The target is the exodeoxyribonuclease 7 small subunit of Staphylococcus epidermidis.

Target sequence: MSKEKQSFEEMMKELENIVQKLDNEAVSLEESLDLYQRGMKLSANCDSTLKEAEKKVNELMQEEVGDKGNEETTDE

Starting antibody Fv, numbered sequentially along its heavy (H:) and light (L:) chains: VH: EVQLVESGGGLVKPGGSLRLSCAASGFTFSNVLMHWVRQTPEKRLEWVATILFDNLVKYFPDSVKGRFTISRDNAKNSLYLQMNSLRAEDTAVYYCARILWNPEKKILWPIDVWGQGTTVTVSS VL: DIVMTQTPLSLSVTPGQPASISCKSSQRILSKKGYYMLNWYLQKPGQSPQLLIYYASIRYSGVPDRFSGSGSGTDFTLKISRVEAEDVGVYYCMQNYSVRFTFGGGTKVEIK

In silico complex, binder last:
């Protein structure tokens, strides 16, 4: 019953399953709308997760460039 | 006032193509499902195509799958039906229609608004 | 596809008398929320179809209370308690349970 945040890989796998189910022409209209809504939320969360990862990479690159000591690198 | 106006119907020979348009007004177009429904000369009503809120999810009956394409332009409040490889049995009045969906309350409405229809005649 | 079988094909009704139209679906059309996804439309001569009843029994806004819908399982009925001249036209049942919408064959109602 945990409400823990899905991993990016779990979100992508669920999104693939949603797309496959939406292609199934035997799905009820109610189910297709629920799947569409869930897919849009997952897509937004995937985009957010990618942006957070990009931000963290940029922060890590800033830390390496700004690292003290004798091994300074040019900040780009 | 909520309004749907179809256009683009006409006489076409078998194997030909037509593009139908539907102009919507009086509601938030991007929030509704859109459909094409046709009425044959025998007065039978037949579902032809469905498109959800954008151009990602579309459904068609086997009778038109591969020949018809549905699309929407939410910026122009417009729905389209591209009909290719037309056959005599495609002769009908074509209606555009909307369905409302409330995702929070899980309320799915039936078709509540139909356009006036546009006539497509496929004849030699 | 879900087949919607409508009977009778036509009705000839004396003004002020009741009318009853049957619609049977080839499978259950019950939503997850417990509503039957069965709708009734009237197409008056020269007009587009107009919604009368949805969820099997709920009258659409502006529809007179002489129209009532009922049914469960796969068997549904539209009743007109007293037919008036303005009720002439073709009545269709329709299911929107499936993405593949289907309509009944229609019932023509006439005044005799």

All structures and binding outcomes described here are computed predictions, with no experimental measurement behind them.

## Mutant 1: H:Asp54, H:Trp101 and L:Arg100

The starting design serves as the template and receives isoleucine in place of H:Asp54 and methionine in place of both H:Trp101 and L:Arg100. The original residues respectively hydrogen-bond to target Tyr36, rest against target Leu33 and form a salt bridge with target Glu25. The result is a looser predicted binder than the template. No reliable model of the complex emerges, so the loss cannot be assigned to one substitution.

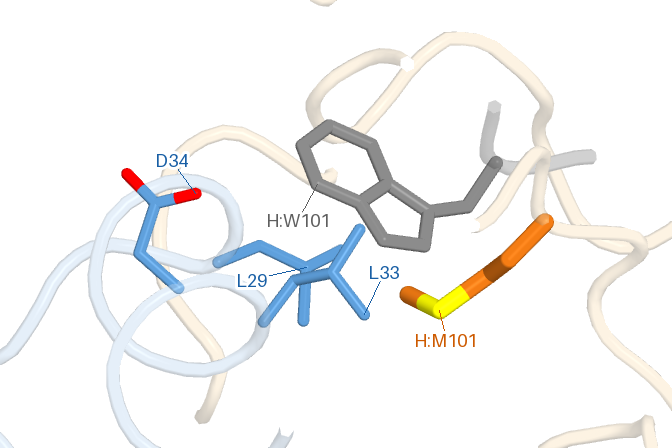
Methionine in place of H:Trp101 near target Leu29, Leu33 and Asp34, with the old side chain gray, the new one orange and target residues blue. Here and below, any dashes link polar atoms that lie close in one sampled model; the discussion ignores those that don't recur across predictions.

## Mutant 2: H:Phe53, L:Ser31 and L:Val99

This mutant has aspartate in place of H:Phe53, asparagine in place of L:Ser31 and serine in place of L:Val99. The phenylalanine lies against target Leu33 and Tyr36, L:Ser31 grazes target Glu30, and the valine meets target Val27 and Leu29. The substitutions render the binder less potent in prediction. Its placement is uncertain, but making two hydrophobic contact residues polar is a plausible cause.

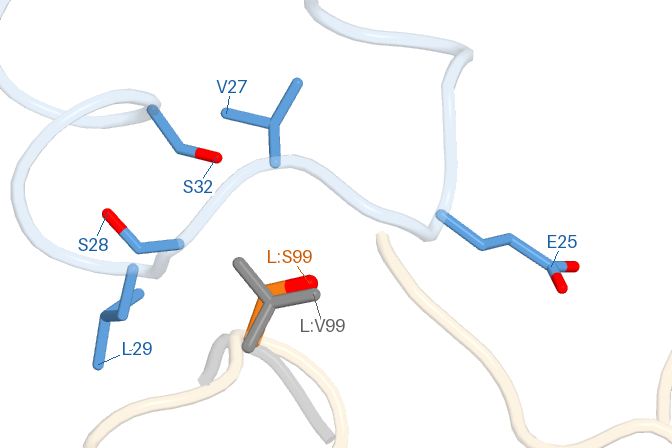
Serine in place of L:Val99, with target Val27, Ser28 and Leu29.

## Mutant 3: H:Trp101, L:Ile29 and L:Ile58

Tyrosine in place of H:Trp101, which contacts target Leu33, accompanies leucine in place of L:Ile29 and asparagine in place of L:Ile58. Neither isoleucine touches the target consistently. The predicted change in binding is probably a decrease. The complex is not modelled with confidence, which leaves the cause open.

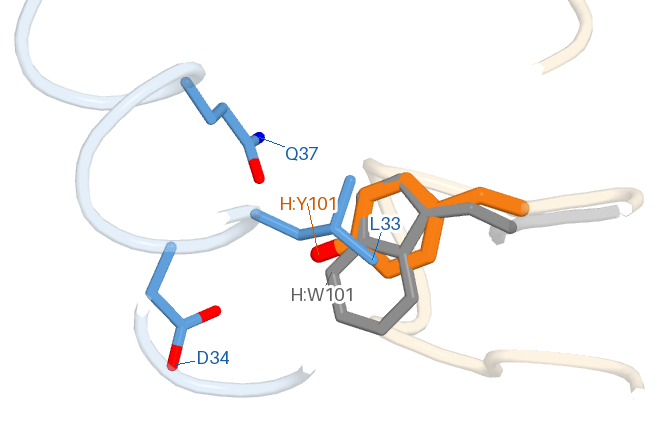
Tyrosine in place of H:Trp101, with target Leu33, Asp34 and Gln37.

## Mutant 4: L:Lys32

The single substitution is serine in place of L:Lys32, a CDR-L1 residue that holds target Glu30 through a backbone hydrogen bond. This variant is predicted to bind better and becomes the template. Serine keeps the backbone bond and adds a second hydrogen bond to the same glutamate. A short hydroxyl side chain seems better placed here than a long, flexible lysine, despite the latter's complementary charge.

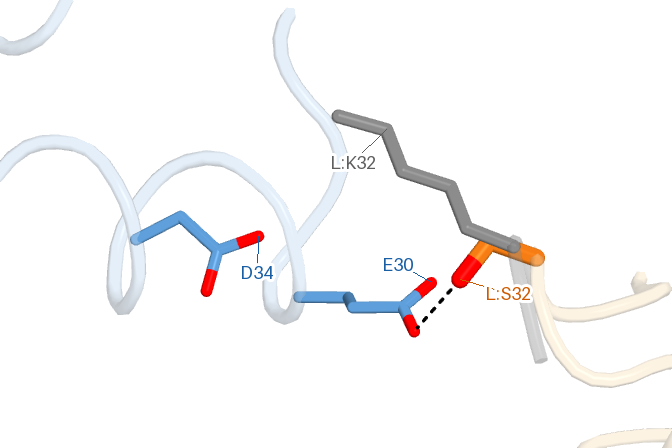
Serine in place of L:Lys32, with target Glu30 and Asp34.

## Mutant 5: L:Tyr97 and L:Arg100

CDR-L3 takes asparagine in place of L:Tyr97 and aspartate in place of L:Arg100. The tyrosine leans on target Ser28 and shares a main-chain hydrogen bond with target Leu29, while the arginine pairs with target Glu25. The resulting binder is modelled as slightly looser than the template. Asparagine only brushes target Ser28, aspartate has no stable partner, and L:Ser32 loses both bonds to target Glu30. New contacts elsewhere, including a hydrogen bond from H:Tyr59 to target Ser32, may soften the loss.

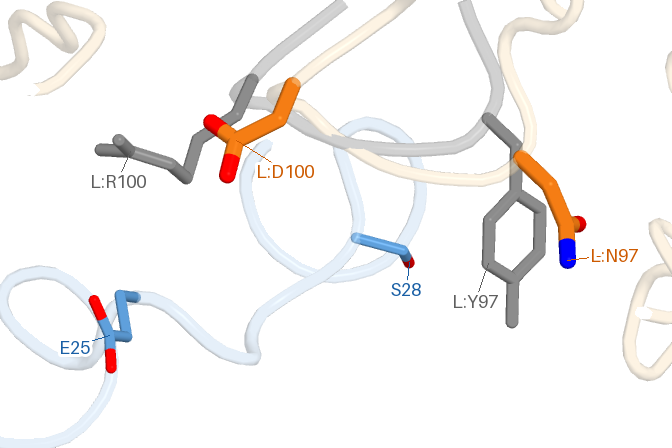
Asparagine in place of L:Tyr97 and aspartate in place of L:Arg100, with target Glu25 and Ser28.

## Mutant 6: H:Phe53

Valine in place of H:Phe53 changes a CDR-H2 residue that lies against target Leu33 and Tyr36. The substitution lowers the predicted binding potency. No dependable geometry is obtained, but valine is also hydrophobic, so the size or flat shape of the ring probably matters.

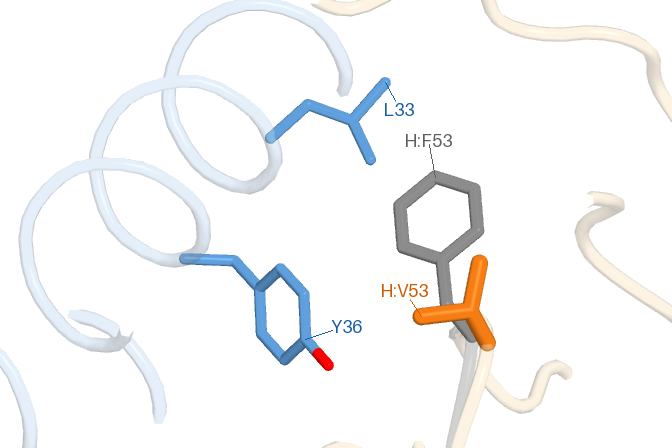
Valine in place of H:Phe53, with target Leu33 and Tyr36.

## Mutant 7: H:Phe53, H:Asp54 and H:Leu108

Here tyrosine stands in place of H:Phe53, glutamine in place of H:Asp54 and threonine in place of H:Leu108. The first two positions contact target Tyr36, and the leucine covers target Leu29 and Leu33. Computed binding decreases. Without a trustworthy complex, reduced hydrophobic cover of the two target leucines is only one possible explanation.

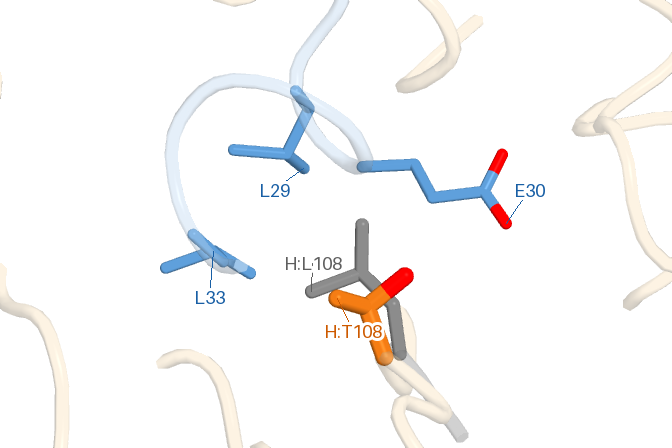
Threonine in place of H:Leu108, with target Leu29, Glu30 and Leu33.

## Mutant 8: H:Asp54

Arginine in place of H:Asp54 reverses the charge of a residue that touches and hydrogen-bonds to target Tyr36. The variant is expected to bind about equally well and is not carried forward. Arginine makes only glancing contact with target Tyr36 and Met40, suggesting that the aspartate's hydrogen bond is dispensable.

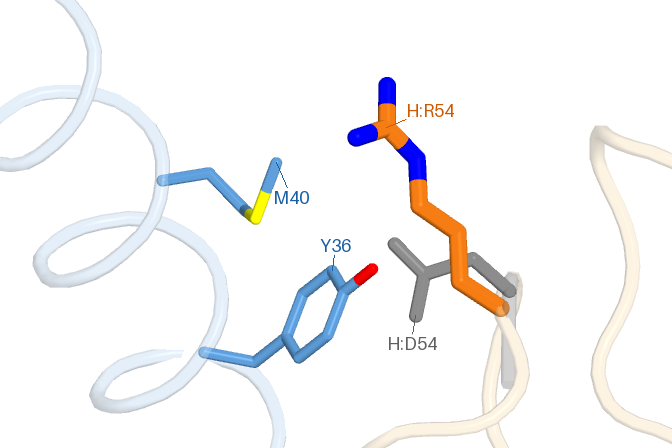
Arginine in place of H:Asp54, with target Tyr36 and Met40.

## Mutant 9: H:Trp101 and L:Val99

Tyrosine in place of H:Trp101 is paired with threonine in place of L:Val99. In the template, the tryptophan meets target Leu33 and the valine meets target Glu25 and Leu29. The mutant is predicted to be about as tight a binder as the template, which is retained. Each new residue keeps its leucine contact, and H:Pro103 settles against target Gln37. Preserving an aromatic ring and a branched shape appears sufficient.

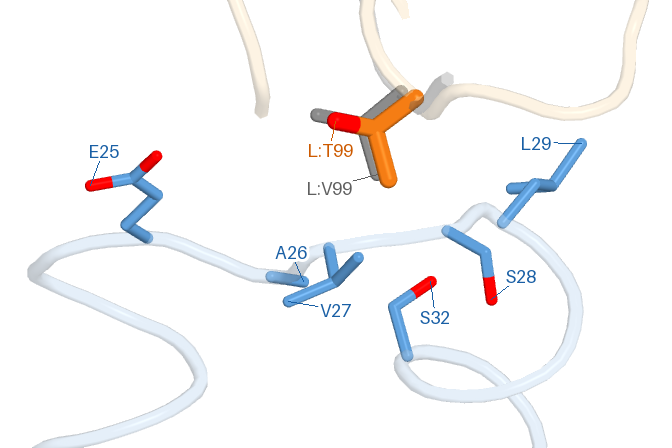
Threonine in place of L:Val99, with target Glu25 through Leu29 and Ser32.

## Mutant 10: H:Asp54, L:Ser32 and L:Arg100

The substitutions are isoleucine in place of H:Asp54, threonine in place of L:Ser32 and methionine in place of L:Arg100. The original residues make polar contacts with target Tyr36, Glu30 and Glu25, respectively. Together they leave the binder neither more nor less potent in prediction, and the template stands. Isoleucine and methionine scarcely reach their partners, but threonine keeps both hydrogen bonds and adds packing against target Glu30, which also gains a salt bridge from L:Lys33. Gains and losses may cancel.

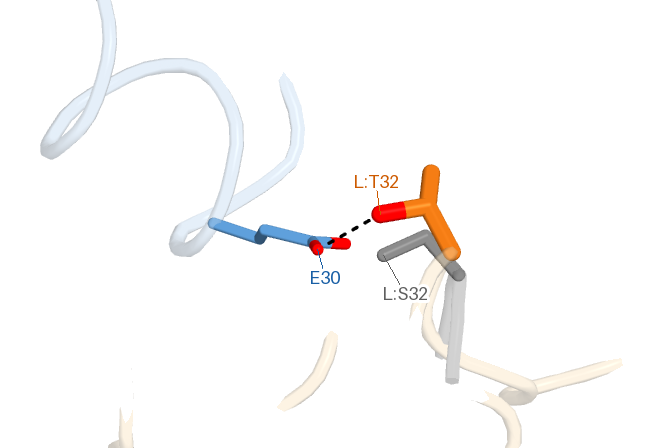
Threonine in place of L:Ser32, with target Glu30.

## Mutant 11: H:Pro103

CDR-H3 receives tyrosine in place of H:Pro103, which lightly touches target Gln37. Computed binding is essentially unchanged, so proline stays. The tyrosine rests on that glutamine, and H:Trp101 gains contacts with target Glu30 and Asp34. Extra packing against these polar side chains apparently adds little.

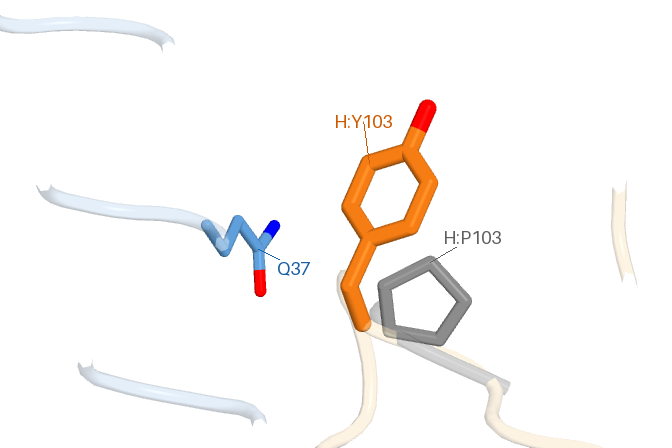
Tyrosine in place of H:Pro103, with target Gln37.

## Mutant 12: H:Leu52, L:Ser31 and L:Asn96

This mutant carries valine in place of H:Leu52, arginine in place of L:Ser31 and isoleucine in place of L:Asn96. The leucine contacts target Leu33 and Tyr36, while the serine and asparagine skim target Glu30 and Leu29, respectively. The variant is predicted to bind far worse. Its binding mode is unresolved, although a shorter side chain at H:52 could leave a gap, and the light-chain substitutions could crowd their loops.

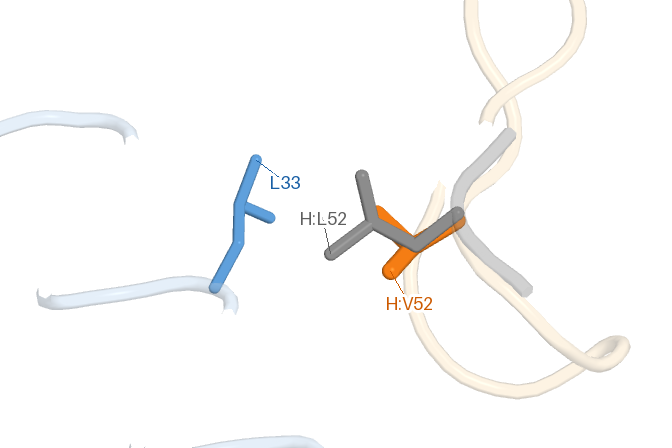
Valine in place of H:Leu52 near target Leu33, with the old binder laid onto the new pose.

## Mutant 13: L:Lys33

Arginine in place of L:Lys33 conserves the charge of a residue in marginal contact with target Glu30. The resulting binder is modelled as about as tight as the template, and lysine is kept. Arginine engages the glutamate no more closely, which probably explains the similarity.

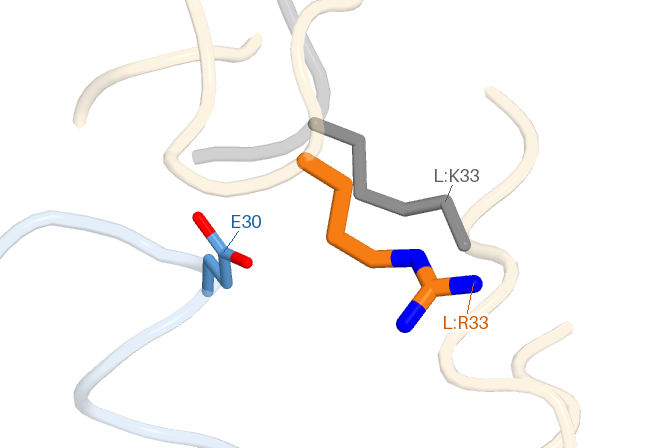
Arginine in place of L:Lys33, with target Glu30.

## Mutant 14: H:Pro103 and L:Ser32

Leucine in place of H:Pro103, which grazes target Gln37, is combined with arginine in place of L:Ser32, which bonds twice to target Glu30. The pair makes the binder less potent in prediction. Leucine lies against the glutamine, and arginine forms salt bridges with target Glu31 and Asp34 but keeps only the backbone bond to target Glu30. H:Lys106 loses its own bridge to target Asp34, and CDR-H2 loses some packing. The new ion pairs may therefore come at the expense of more useful contacts.

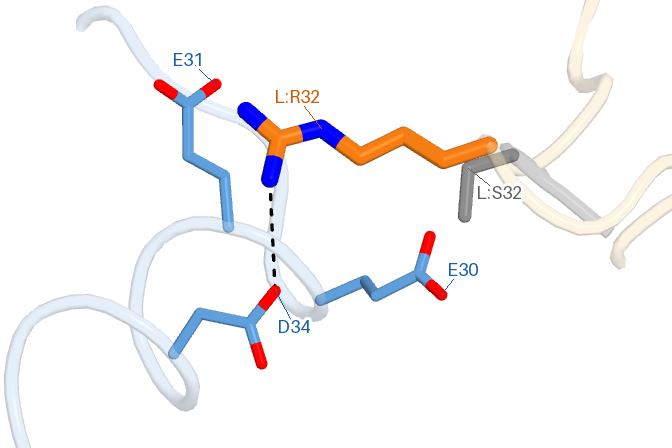
Arginine in place of L:Ser32, with target Glu30, Glu31 and Asp34.

## Mutant 15: H:Trp101 and H:Pro103

Isoleucine in place of H:Trp101 and alanine in place of H:Pro103 alter residues that cover target Leu33 and brush target Gln37, respectively. The predicted effect on binding is a decrease. The new contacts cannot be established, but CDR-H3 may need the aromatic surface, the rigidity of proline, or both.

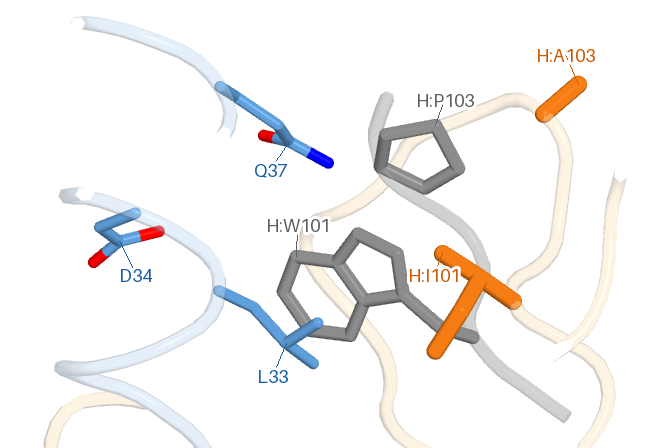
Isoleucine in place of H:Trp101 and alanine in place of H:Pro103, with target Leu33, Asp34 and Gln37.

## Mutant 16: H:Tyr59 and L:Ser31

Arginine in place of H:Tyr59 accompanies isoleucine in place of L:Ser31. The tyrosine hydrogen-bonds to the backbone of target Leu22 and contacts target Glu25 and Ser32, whereas the serine just reaches target Glu30. This variant is expected to bind worse. No reliable complex is available, and although the tyrosine has more contacts to lose, neither substitution is tested alone.

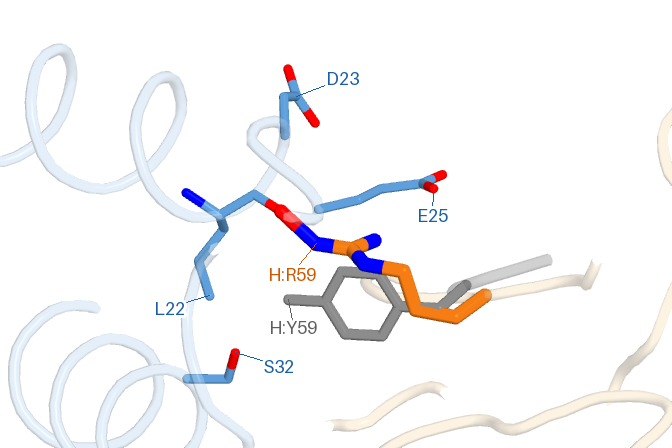
Arginine in place of H:Tyr59, with target Leu22, Asp23, Glu25 and Ser32.

## Mutant 17: H:Leu52 and H:Trp101

The heavy chain takes phenylalanine in place of H:Leu52 and tyrosine in place of H:Trp101. Both original residues contact target Leu33, and the leucine also meets target Tyr36. The result is a tighter predicted binder, and both substitutions enter the template. Phenylalanine spans target Leu29, Ser32, Leu33 and Tyr36, while tyrosine keeps its leucine contact and adds a hydrogen bond to target Asp34. Since the same tyrosine brings no gain in mutants 3 and 9, fuller coverage of the helix by phenylalanine is a plausible contributor, though the two may act together.

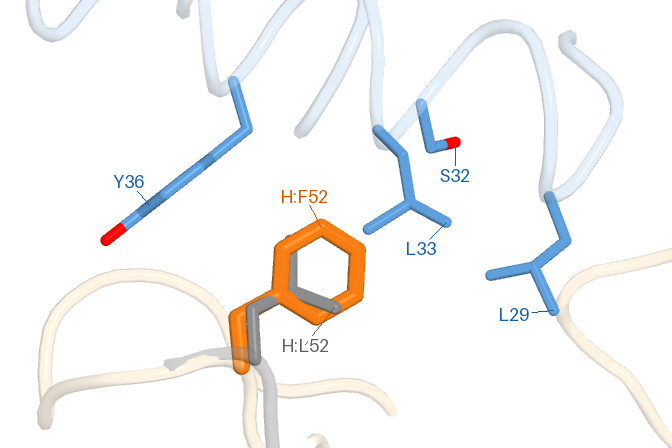
Phenylalanine in place of H:Leu52, with target Leu29, Ser32, Leu33 and Tyr36.

## Mutant 18: H:Leu56, H:Ile99 and H:Lys106

The substitutions are phenylalanine in place of H:Leu56, methionine in place of H:Ile99 and arginine in place of H:Lys106. Of the original residues, only the lysine has a steady target contact, a salt bridge with target Asp34. The combination raises predicted binding potency and becomes the template. Arginine preserves the bridge, methionine grazes target Leu29, phenylalanine has no consistent partner, and H:Tyr59 now rests against target Leu22. These small differences do not clearly explain the gain.

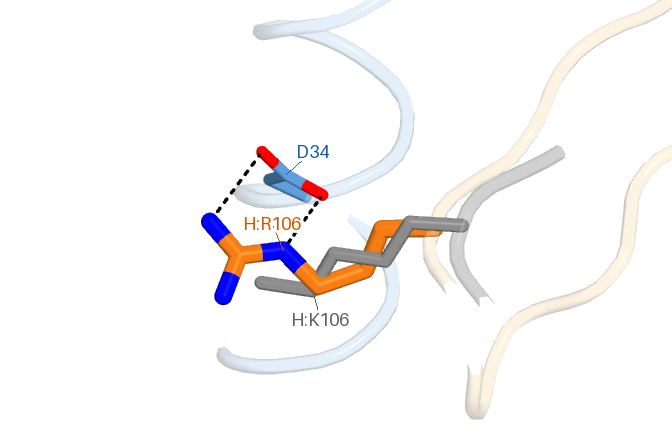
Arginine in place of H:Lys106, with target Asp34.

## Mutant 19: L:Ser98 and L:Val99

CDR-L3 receives alanine in place of L:Ser98 and threonine in place of L:Val99. The serine skims target Leu29, and the valine sits against it. Computed binding shows no appreciable change, and the template is retained. Alanine remains peripheral, while threonine trades the leucine contact for a hydrogen bond to target Ser32, possibly an even exchange.

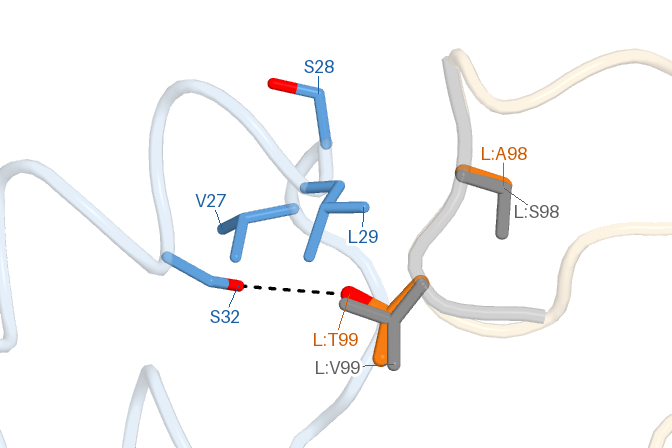
Alanine in place of L:Ser98 and threonine in place of L:Val99, with target Val27, Ser28, Leu29 and Ser32.

## The resulting design

Mutant 18 is the best design overall and is predicted to bind far better than the start, with moderate confidence in its modelled interface. It carries L:Ser32, H:Phe52, H:Phe56, H:Met99, H:Tyr101 and H:Arg106.

Final sequence: VH: EVQLVESGGGLVKPGGSLRLSCAASGFTFSNVLMHWVRQTPEKRLEWVATIFFDNFVKYFPDSVKGRFTISRDNAKNSLYLQMNSLRAEDTAVYYCARMLYNPEKRILWPIDVWGQGTTVTVSS VL: DIVMTQTPLSLSVTPGQPASISCKSSQRILSSKGYYMLNWYLQKPGQSPQLLIYYASIRYSGVPDRFSGSGSGTDFTLKISRVEAEDVGVYYCMQNYSVRFTFGGGTKVEIK

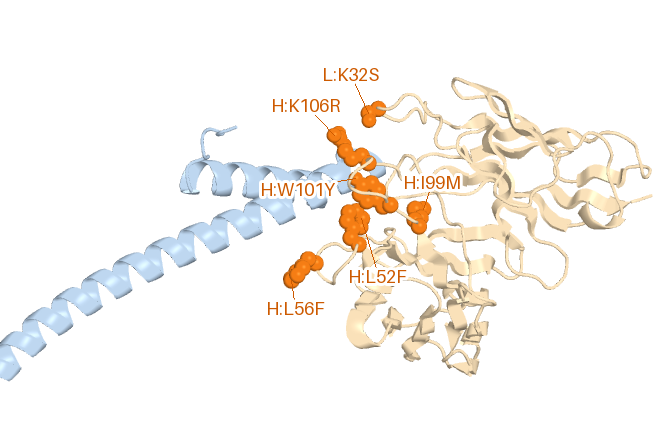
The whole final complex, with the target pale blue, the binder pale orange and the side chains that differ from the start as orange spheres.

The predictions favor broad hydrophobic cover of the helical face formed by target Leu29, Leu33 and Tyr36. Aromatic rings at H:52, H:53 and H:101 provide much of it, supported by H:Leu33, H:Val57, H:Leu108 and L:Val99. Around this core, they favor a small hydroxyl side chain at L:32 for target Glu30 and a basic residue at H:106 for target Asp34. H:Tyr59, L:Tyr97 and L:Arg100 hold the stretch from target Leu22 to Leu29, although their separate contributions are untested.

The predictions argue against shrinking the core residues, most directly H:Phe53. Mutants that make the core more polar, remove the ring at H:59 or H:101, replace L:Ser31 or put arginine at L:32 also fare worse, though always alongside other substitutions. H:54, H:103, L:33 and L:99 tolerate some variation without predicted gain. Overall, the models favor side chains that fit the hydrophobic face closely over added charge or bulk at its edge.